Engineer: This site mixes exposed hydrophobic side chains with charged ones, so a binder has to cover greasy surface without leaving charges stranded. What does that look like for this archaeal DUF4430 domain-containing protein and our minibinder?

The target is: MENEMLFGRPNSRTRINIDIFINFGNDEIFHKKIQAKPGISALDALAEVAQIDYLPDDSATAHHGAMVTGINGFKVDLHHFWMYYAFMNDQPGWSLPMCTPDSFAITGDCRLGWRYHTKADEADTLRYGPLYSSSCINKIRRCGRQF

The starting binder is: MSEEEFWRRARRLYEEAEREVREAARRYSDPRELERELRRILRRYSDELWSMQYGKYYANKLRYYIYAILLERGAIREGRR

Structure prediction before any mutation:
Amino acid sequence: MENEMLFGRPNSRTRINIDIFINFGNDEIFHKKIQAKPGISALDALAEVAQIDYLPDDSATAHHGAMVTGINGFKVDLHHFWMYYAFMNDQPGWSLPMCTPDSFAITGDCRLGWRYHTKADEADTLRYGPLYSSSCINKIRRCGRQF
Amino acid sequence: MSEEEFWRRARRLYEEAEREVREAARRYSDPRELERELRRILRRYSDELWSMQYGKYYANKLRYYIYAILLERGAIREGRR
Repeated sequence: MENEMLFGRPNSRTRINIDIFINFGNDEIFHKKIQAKPGISALDALAEVAQIDYLPDDSATAHHGAMVTGINGFKVDLHHFWMYYAFMNDQPGWSLPMCTPDSFAITGDCRLGWRYHTKADEADTLRYGPLYSSSCINKIRRCGRQF
Repeated sequence: MSEEEFWRRARRLYEEAEREVREAARRYSDPRELERELRRILRRYSDELWSMQYGKYYANKLRYYIYAILLERGAIREGRR
């Protein structure tokens, strides 16, 4: 009772807020905020809000880990794939993490954006982030082409 | 080198890798032989792509493309959570 350090310890009361966005590429975006202990992986954070199909890390290469192959039944195939993006509070936008989601440890509040990609939208997603509306971008492109 | 030139160089290397993957997928009917060859292609191109400014995106894309083929052919199996 008299130990204020125990009652005030950041790790026992410190929770991070993670906004998880899932863009299925059909103008449907799911969003949920979760609270988690610091150190939760991007993969485990996704599993809190969605049903995941995945390949576990079975590669000996330094650049591979677990791979998300489906979210809520939207599965990877020859024309579709999943990518995740992070918006960290200390950076001015969305970035593409340099590790697989099972290795991406989240230590502070952030946004995670998962996008169900087609080949046609990859350049726009890298430029505008994972949550942009493809219909809005197509309207912009049509106007530019008409000029 | 401009940003567009970095993207273009990485994209060209990815497209070369993608062509090799498609050829391997046509050439090998046995799922184990196909898996071995596609993993070889992935390792070969990933090291070079990973070293390029925008190549990490394409290294990941190549991995997804390869594993999509392996899943379709029944060479590997997914887990679920």

Analyst: The binder's third helix lies across target M67, F81, M83 and L96, while its tail pairs with the target strand around I52 and Y54. All structures and binding effects here are computed, so however believable, they remain unmeasured predictions.

Engineer: Take Y65L in the binder, where the tyrosine only grazes target L78.

Analyst: It ranks about the same, so the start remains the reference, our best design so far. Leucine makes no lasting contact, but there is little to lose.

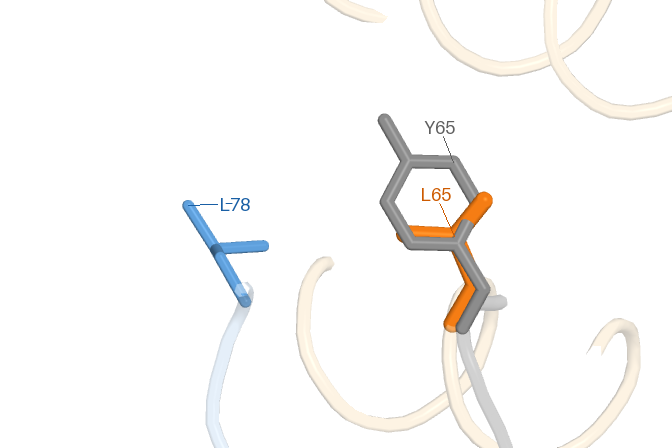
Y65L near target L78, with the old side chain gray, the new one orange and target residues blue. These views use one predicted model apiece and draw its polar contacts as dashes; the text goes by what most predictions agree on, which may be fewer bonds.

Engineer: What about Y64V? That tyrosine rests against target M67, V76, F81 and W82, hydrogen bonding to W82's backbone.

Analyst: The prediction is essentially unchanged. Valine keeps the first three contacts and loses W82, suggesting that the ring and its hydrogen bond are dispensable.

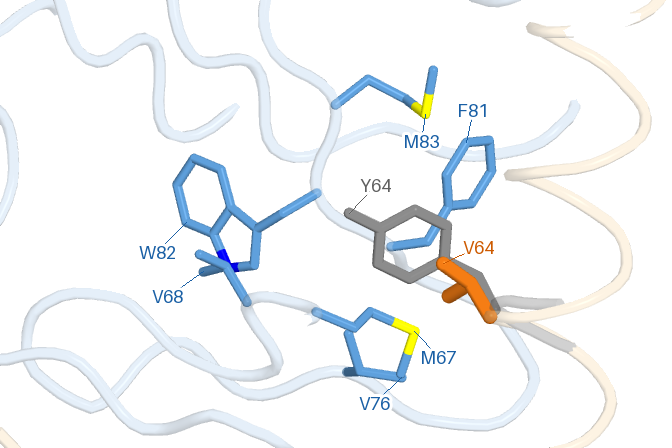
Y64V with target M67, V76, F81 and W82.

Engineer: Consider R63Y, E78M and R81Q. R63 hydrogen bonds to target H64 and G65, E78 engages target T69 and K75, and R81 pairs with target D44 and I52's backbone.

Analyst: This mutant ranks worse. Y63 meets target H63 and M67, and M78 meets target K75, but Q81 has no stable partner. The pose shifts and the tail's strand pairing disappears, a plausible cost that no single edit can be blamed for.

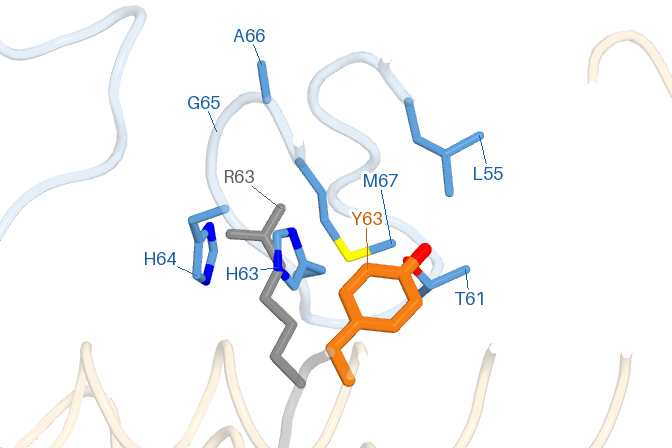
R63Y with target H63, H64, G65 and M67.

Engineer: And W50F, Y65L and E78P? W50 stacks against and hydrogen bonds to target H63, Y65 skims target L78, and E78 has those polar partners.

Analyst: They come out level with the reference. F50 still covers target H63, L65 stays free, and P78 leans on target D53. Losing the glutamate's bonds may be offset by removing its charge from beside that aspartate.

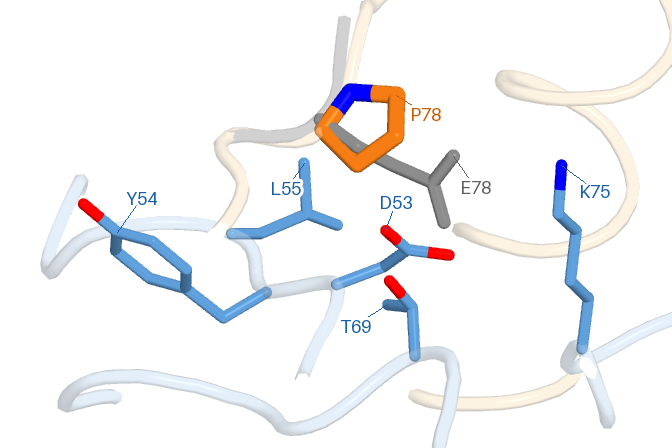
E78P with target D53, T69 and K75.

Engineer: How does K61Y fare? The lysine lies on target F81 and forms a salt bridge with E122.

Analyst: The predicted effect is neutral. Tyrosine keeps both partners, with a hydrogen bond apparently substituting for the salt bridge.

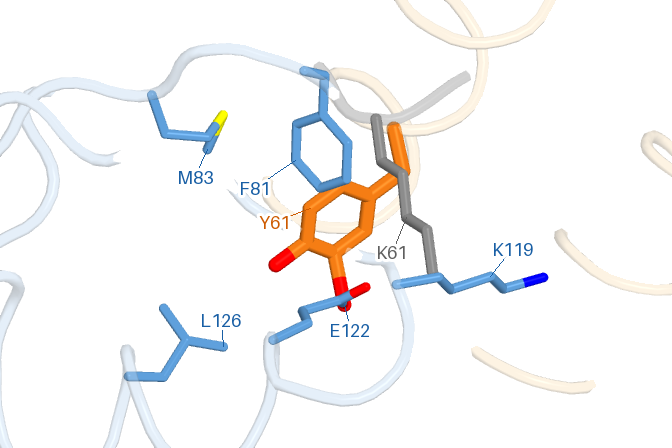
K61Y with target F81 and E122.

Engineer: Suppose we combine W50N, Y64W and E78V, changing the contacts with target H63, the patch around F81, and T69 and K75.

Analyst: That comes out behind in the prediction. N50 hardly reaches target H63, W64 keeps the patch but loses W82, and V78 meets target L55. Uncovering the histidine could matter, though it isn't isolated.

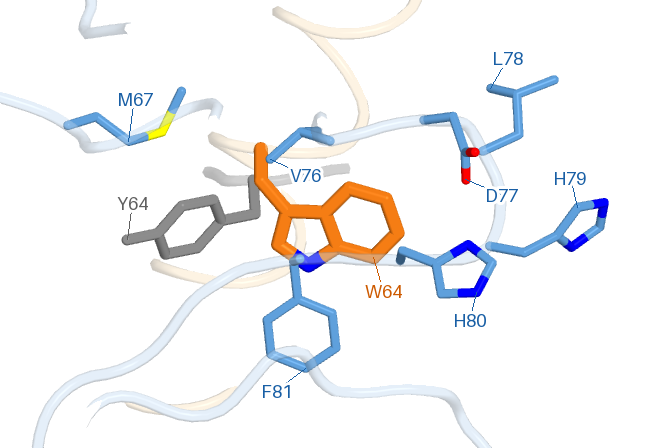
Y64W with target M67, V76 and F81.

Engineer: What of Y65F, at that marginal contact with target L78?

Analyst: It ranks about even. Phenylalanine does settle against the leucine, but neither replacement suggests this position contributes much.

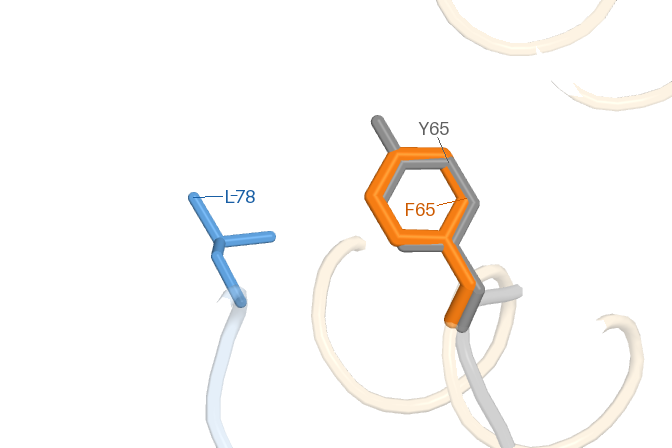
Y65F beside target L78.

Engineer: Take R39M, R63K and A68R. R39 pairs with target D58, R63 bonds to target H64 and G65, and A68 sits against target D77 and L78.

Analyst: This mutant is less likely to bind, by the model. M39 gives up the salt bridge and K63 the hydrogen bonds, while R68 keeps its neighbors without forming a salt bridge. The lost polar contacts may explain it.

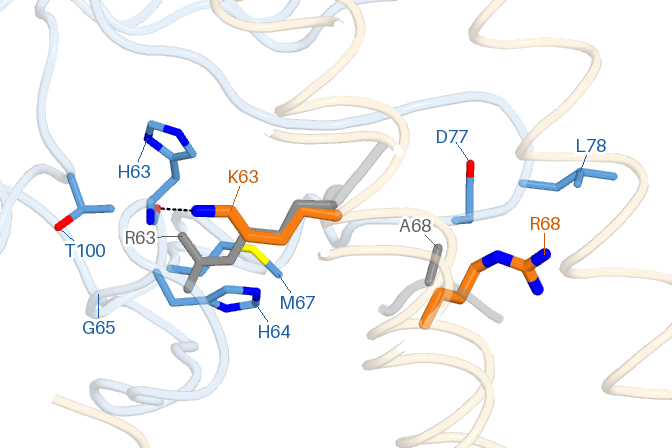
R63K and A68R with target H64, G65, M67, D77 and L78.

Engineer: How about W50F, E72L and G79R? W50 contacts target H63, E72 brushes target L78, and G79 pairs with target Y54 through the backbone.

Analyst: Together they rank better and become the reference. F50 stays on the histidine, and L72 remains peripheral. R79 keeps the backbone bond and adds packing against target Y54 and P56, plausibly using its long aliphatic stem, although the credit belongs to the set.

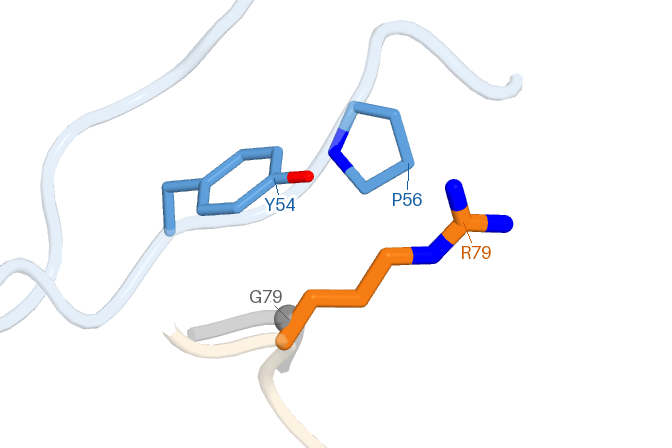
G79R with target Y54 and P56.

Engineer: Then consider I76F, R79E and R80E. I76 touches target L55, R79 has those new contacts, and R80 forms a salt bridge with target D53.

Analyst: They are expected to hurt. The pose shifts, and none of the three holds a contact. Two extra negative charges may be repelled by this acidic stretch of the target.

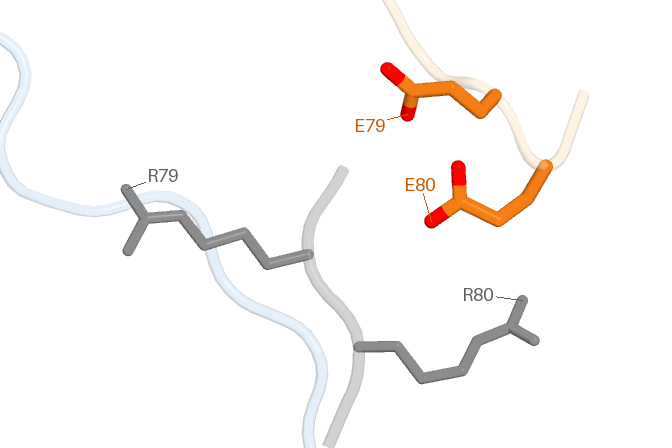
R79E and R80E, with the old binder overlaid on the new pose and no target residue near enough to draw.

Engineer: What happens with R39N, K61V and R80M? The originals form salt bridges with target D58, E122 and D53, respectively.

Analyst: The mutant ranks far worse. No reliable pose emerges, so there are no new contacts to read. Removing widely spaced charge pairs together may leave too little to orient the binder.

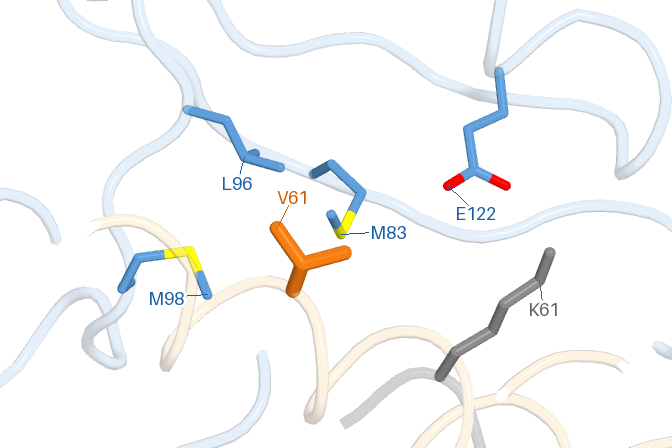
K61V overlaid on the earlier design's pose, with target M83, L96, M98 and E122.

Engineer: And K61R, Y64S and E78A? K61 pairs with target E122, Y64 covers the patch around target F81, and E78 bonds to target T69 and K75 near D53.

Analyst: This comes out ahead in the prediction and is our new reference. R61 keeps the salt bridge and lies against target F81, while S64 and A78 make only faint contacts. Arginine's broader reach or reduced repulsion from target D53 could contribute, but these can't be separated.

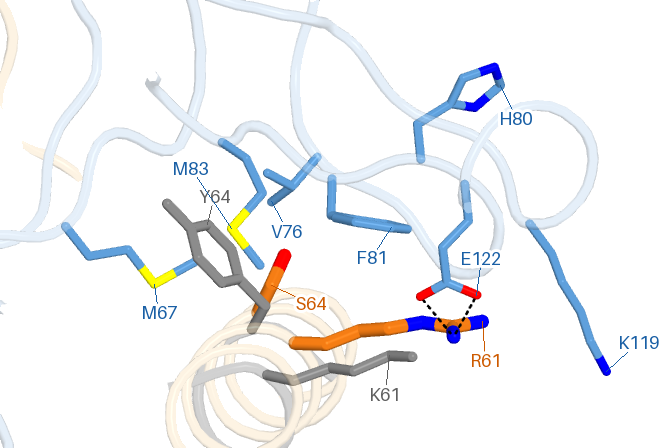
Y64S and K61R with target M67, V76, F81 and E122.

Engineer: Consider Y57A, Y58A and R81Q. Y57 nestles among target M83, L96, E122 and L126, Y58 grazes target E122, and R81 pairs with target D44.

Analyst: The predicted effect is strongly negative. A57 retains only target L126, and A58 stays marginal. Q81 keeps its backbone pairing but loses the salt bridge. Emptying the tyrosine's pocket probably costs a good deal, perhaps compounded by the lost charge.

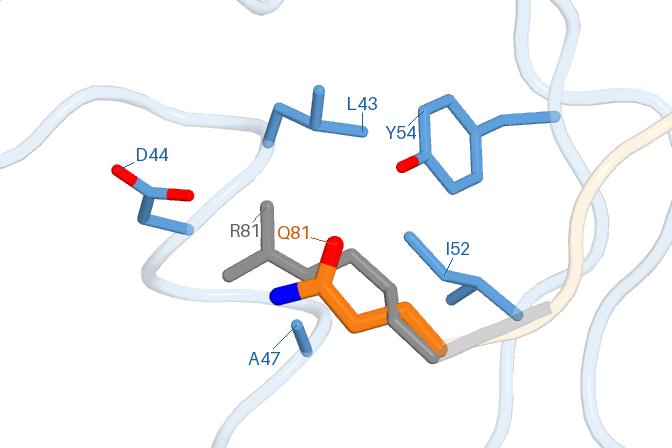
R81Q with target D44, A47, I52 and Y54.

Engineer: What about R43H, Y57W and A68M? R43 touches target T61, Y57 occupies that pocket and hydrogen bonds to target E122, and A68 meets target V76 and D77.

Analyst: The mutant falls far behind in the prediction. H43 loses contact, W57 reaches target F81, Y85 and H117 but drops the E122 hydrogen bond, and M68 adds target L78, which binder I69 loses. These contacts don't readily explain so large a drop.

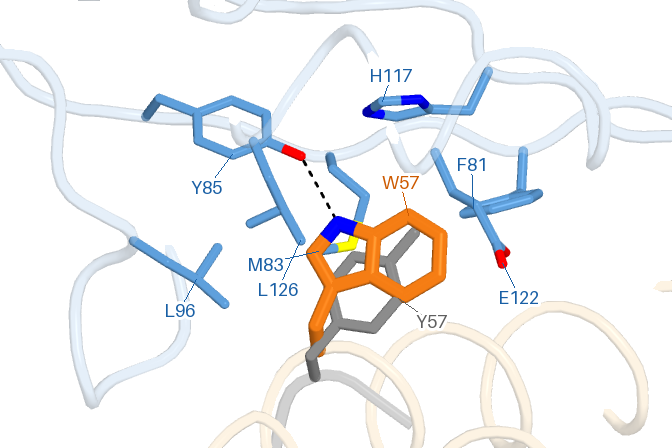
Y57W with target F81, M83, Y85, L96, H117 and E122.

Engineer: Take F50M, Y58F and A68E, whose original residues touch target H63, E122 (faintly), and V76 and D77.

Analyst: By the model, this is far less likely to bind. M50 leaves the histidine, and F58 remains marginal. E68 gains backbone hydrogen bonds but puts its charge beside target D77. Repulsion and the missing ring at binder position 50 are both suspects.

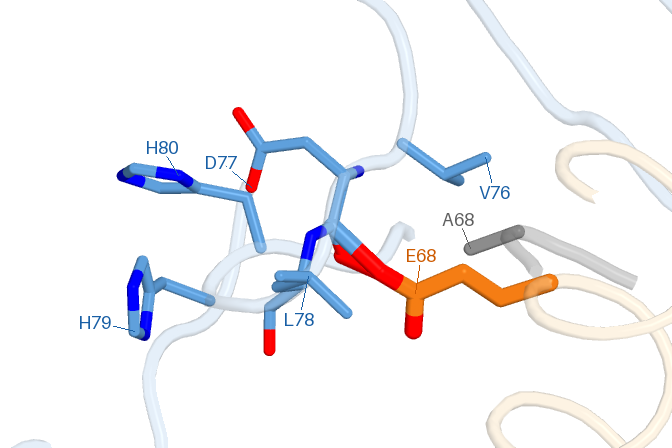
A68E with target V76, D77 and L78.

Engineer: And N60W, where the asparagine rests on target M83?

Analyst: It ranks better and becomes the reference. Tryptophan spreads over target L96, M98, C99 and T100 and hydrogen bonds to P97's backbone, while binder F50 and K56 gain contacts with the same loop. This lone edit earns the credit, probably because indole combines a broad nonpolar face with a hydrogen bond donor.

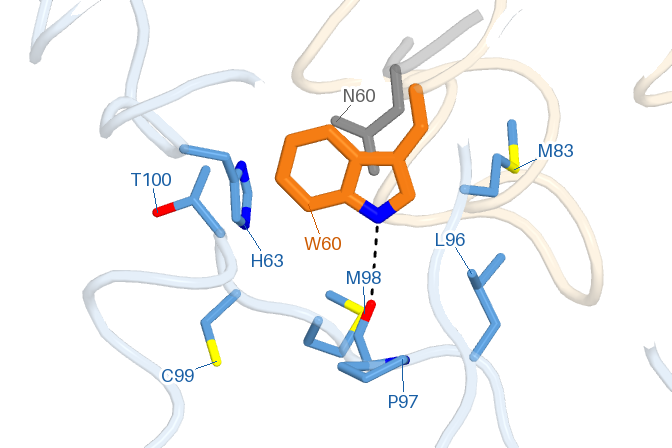
N60W with target M83 and the loop from L96 to T100.

Engineer: Which design is best overall?

Analyst: That one, which ranks far better than the start and has a confidently predicted interface. It carries W50F, N60W, K61R, Y64S, E72L, E78A and G79R.

Its sequence is: MSEEEFWRRARRLYEEAEREVREAARRYSDPRELERELRRILRRYSDELFSMQYGKYYAWRLRSYIYAILLLRGAIRARRR

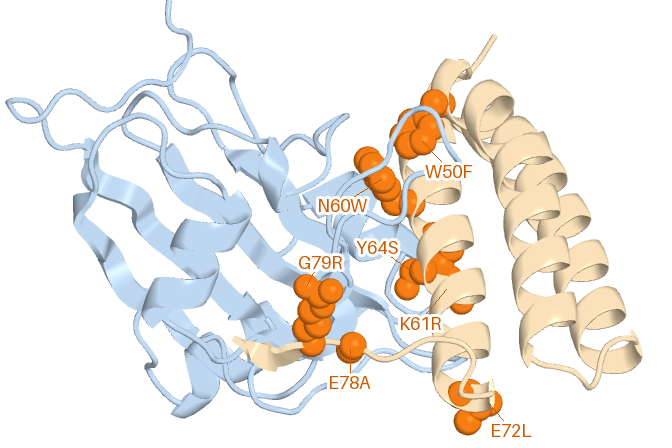
The final complex, with the target pale blue, the binder pale orange and side chains changed from the start as orange spheres.

Engineer: So what does this target want from a binder?

Analyst: The predictions most clearly favor tryptophan at binder position 60, against the target's L96 to T100 loop. With less certainty, since the edits were grouped, they favor tyrosine at 57 in the pocket by target M83 and an aromatic ring at 50 on target H63. They also favor binder arginines: 39 facing target D58, 61 near F81 and E122, 63 by G65, and 79 to 81 along the paired strand, reaching D53 and D44.

Binder positions 64 and 65 tolerate smaller side chains, and 78 needs no charge. The patterns to avoid are acids in the binder's tail, several salt bridges removed at once, and anything larger than alanine at 68, which appears only in mutants that rank worse.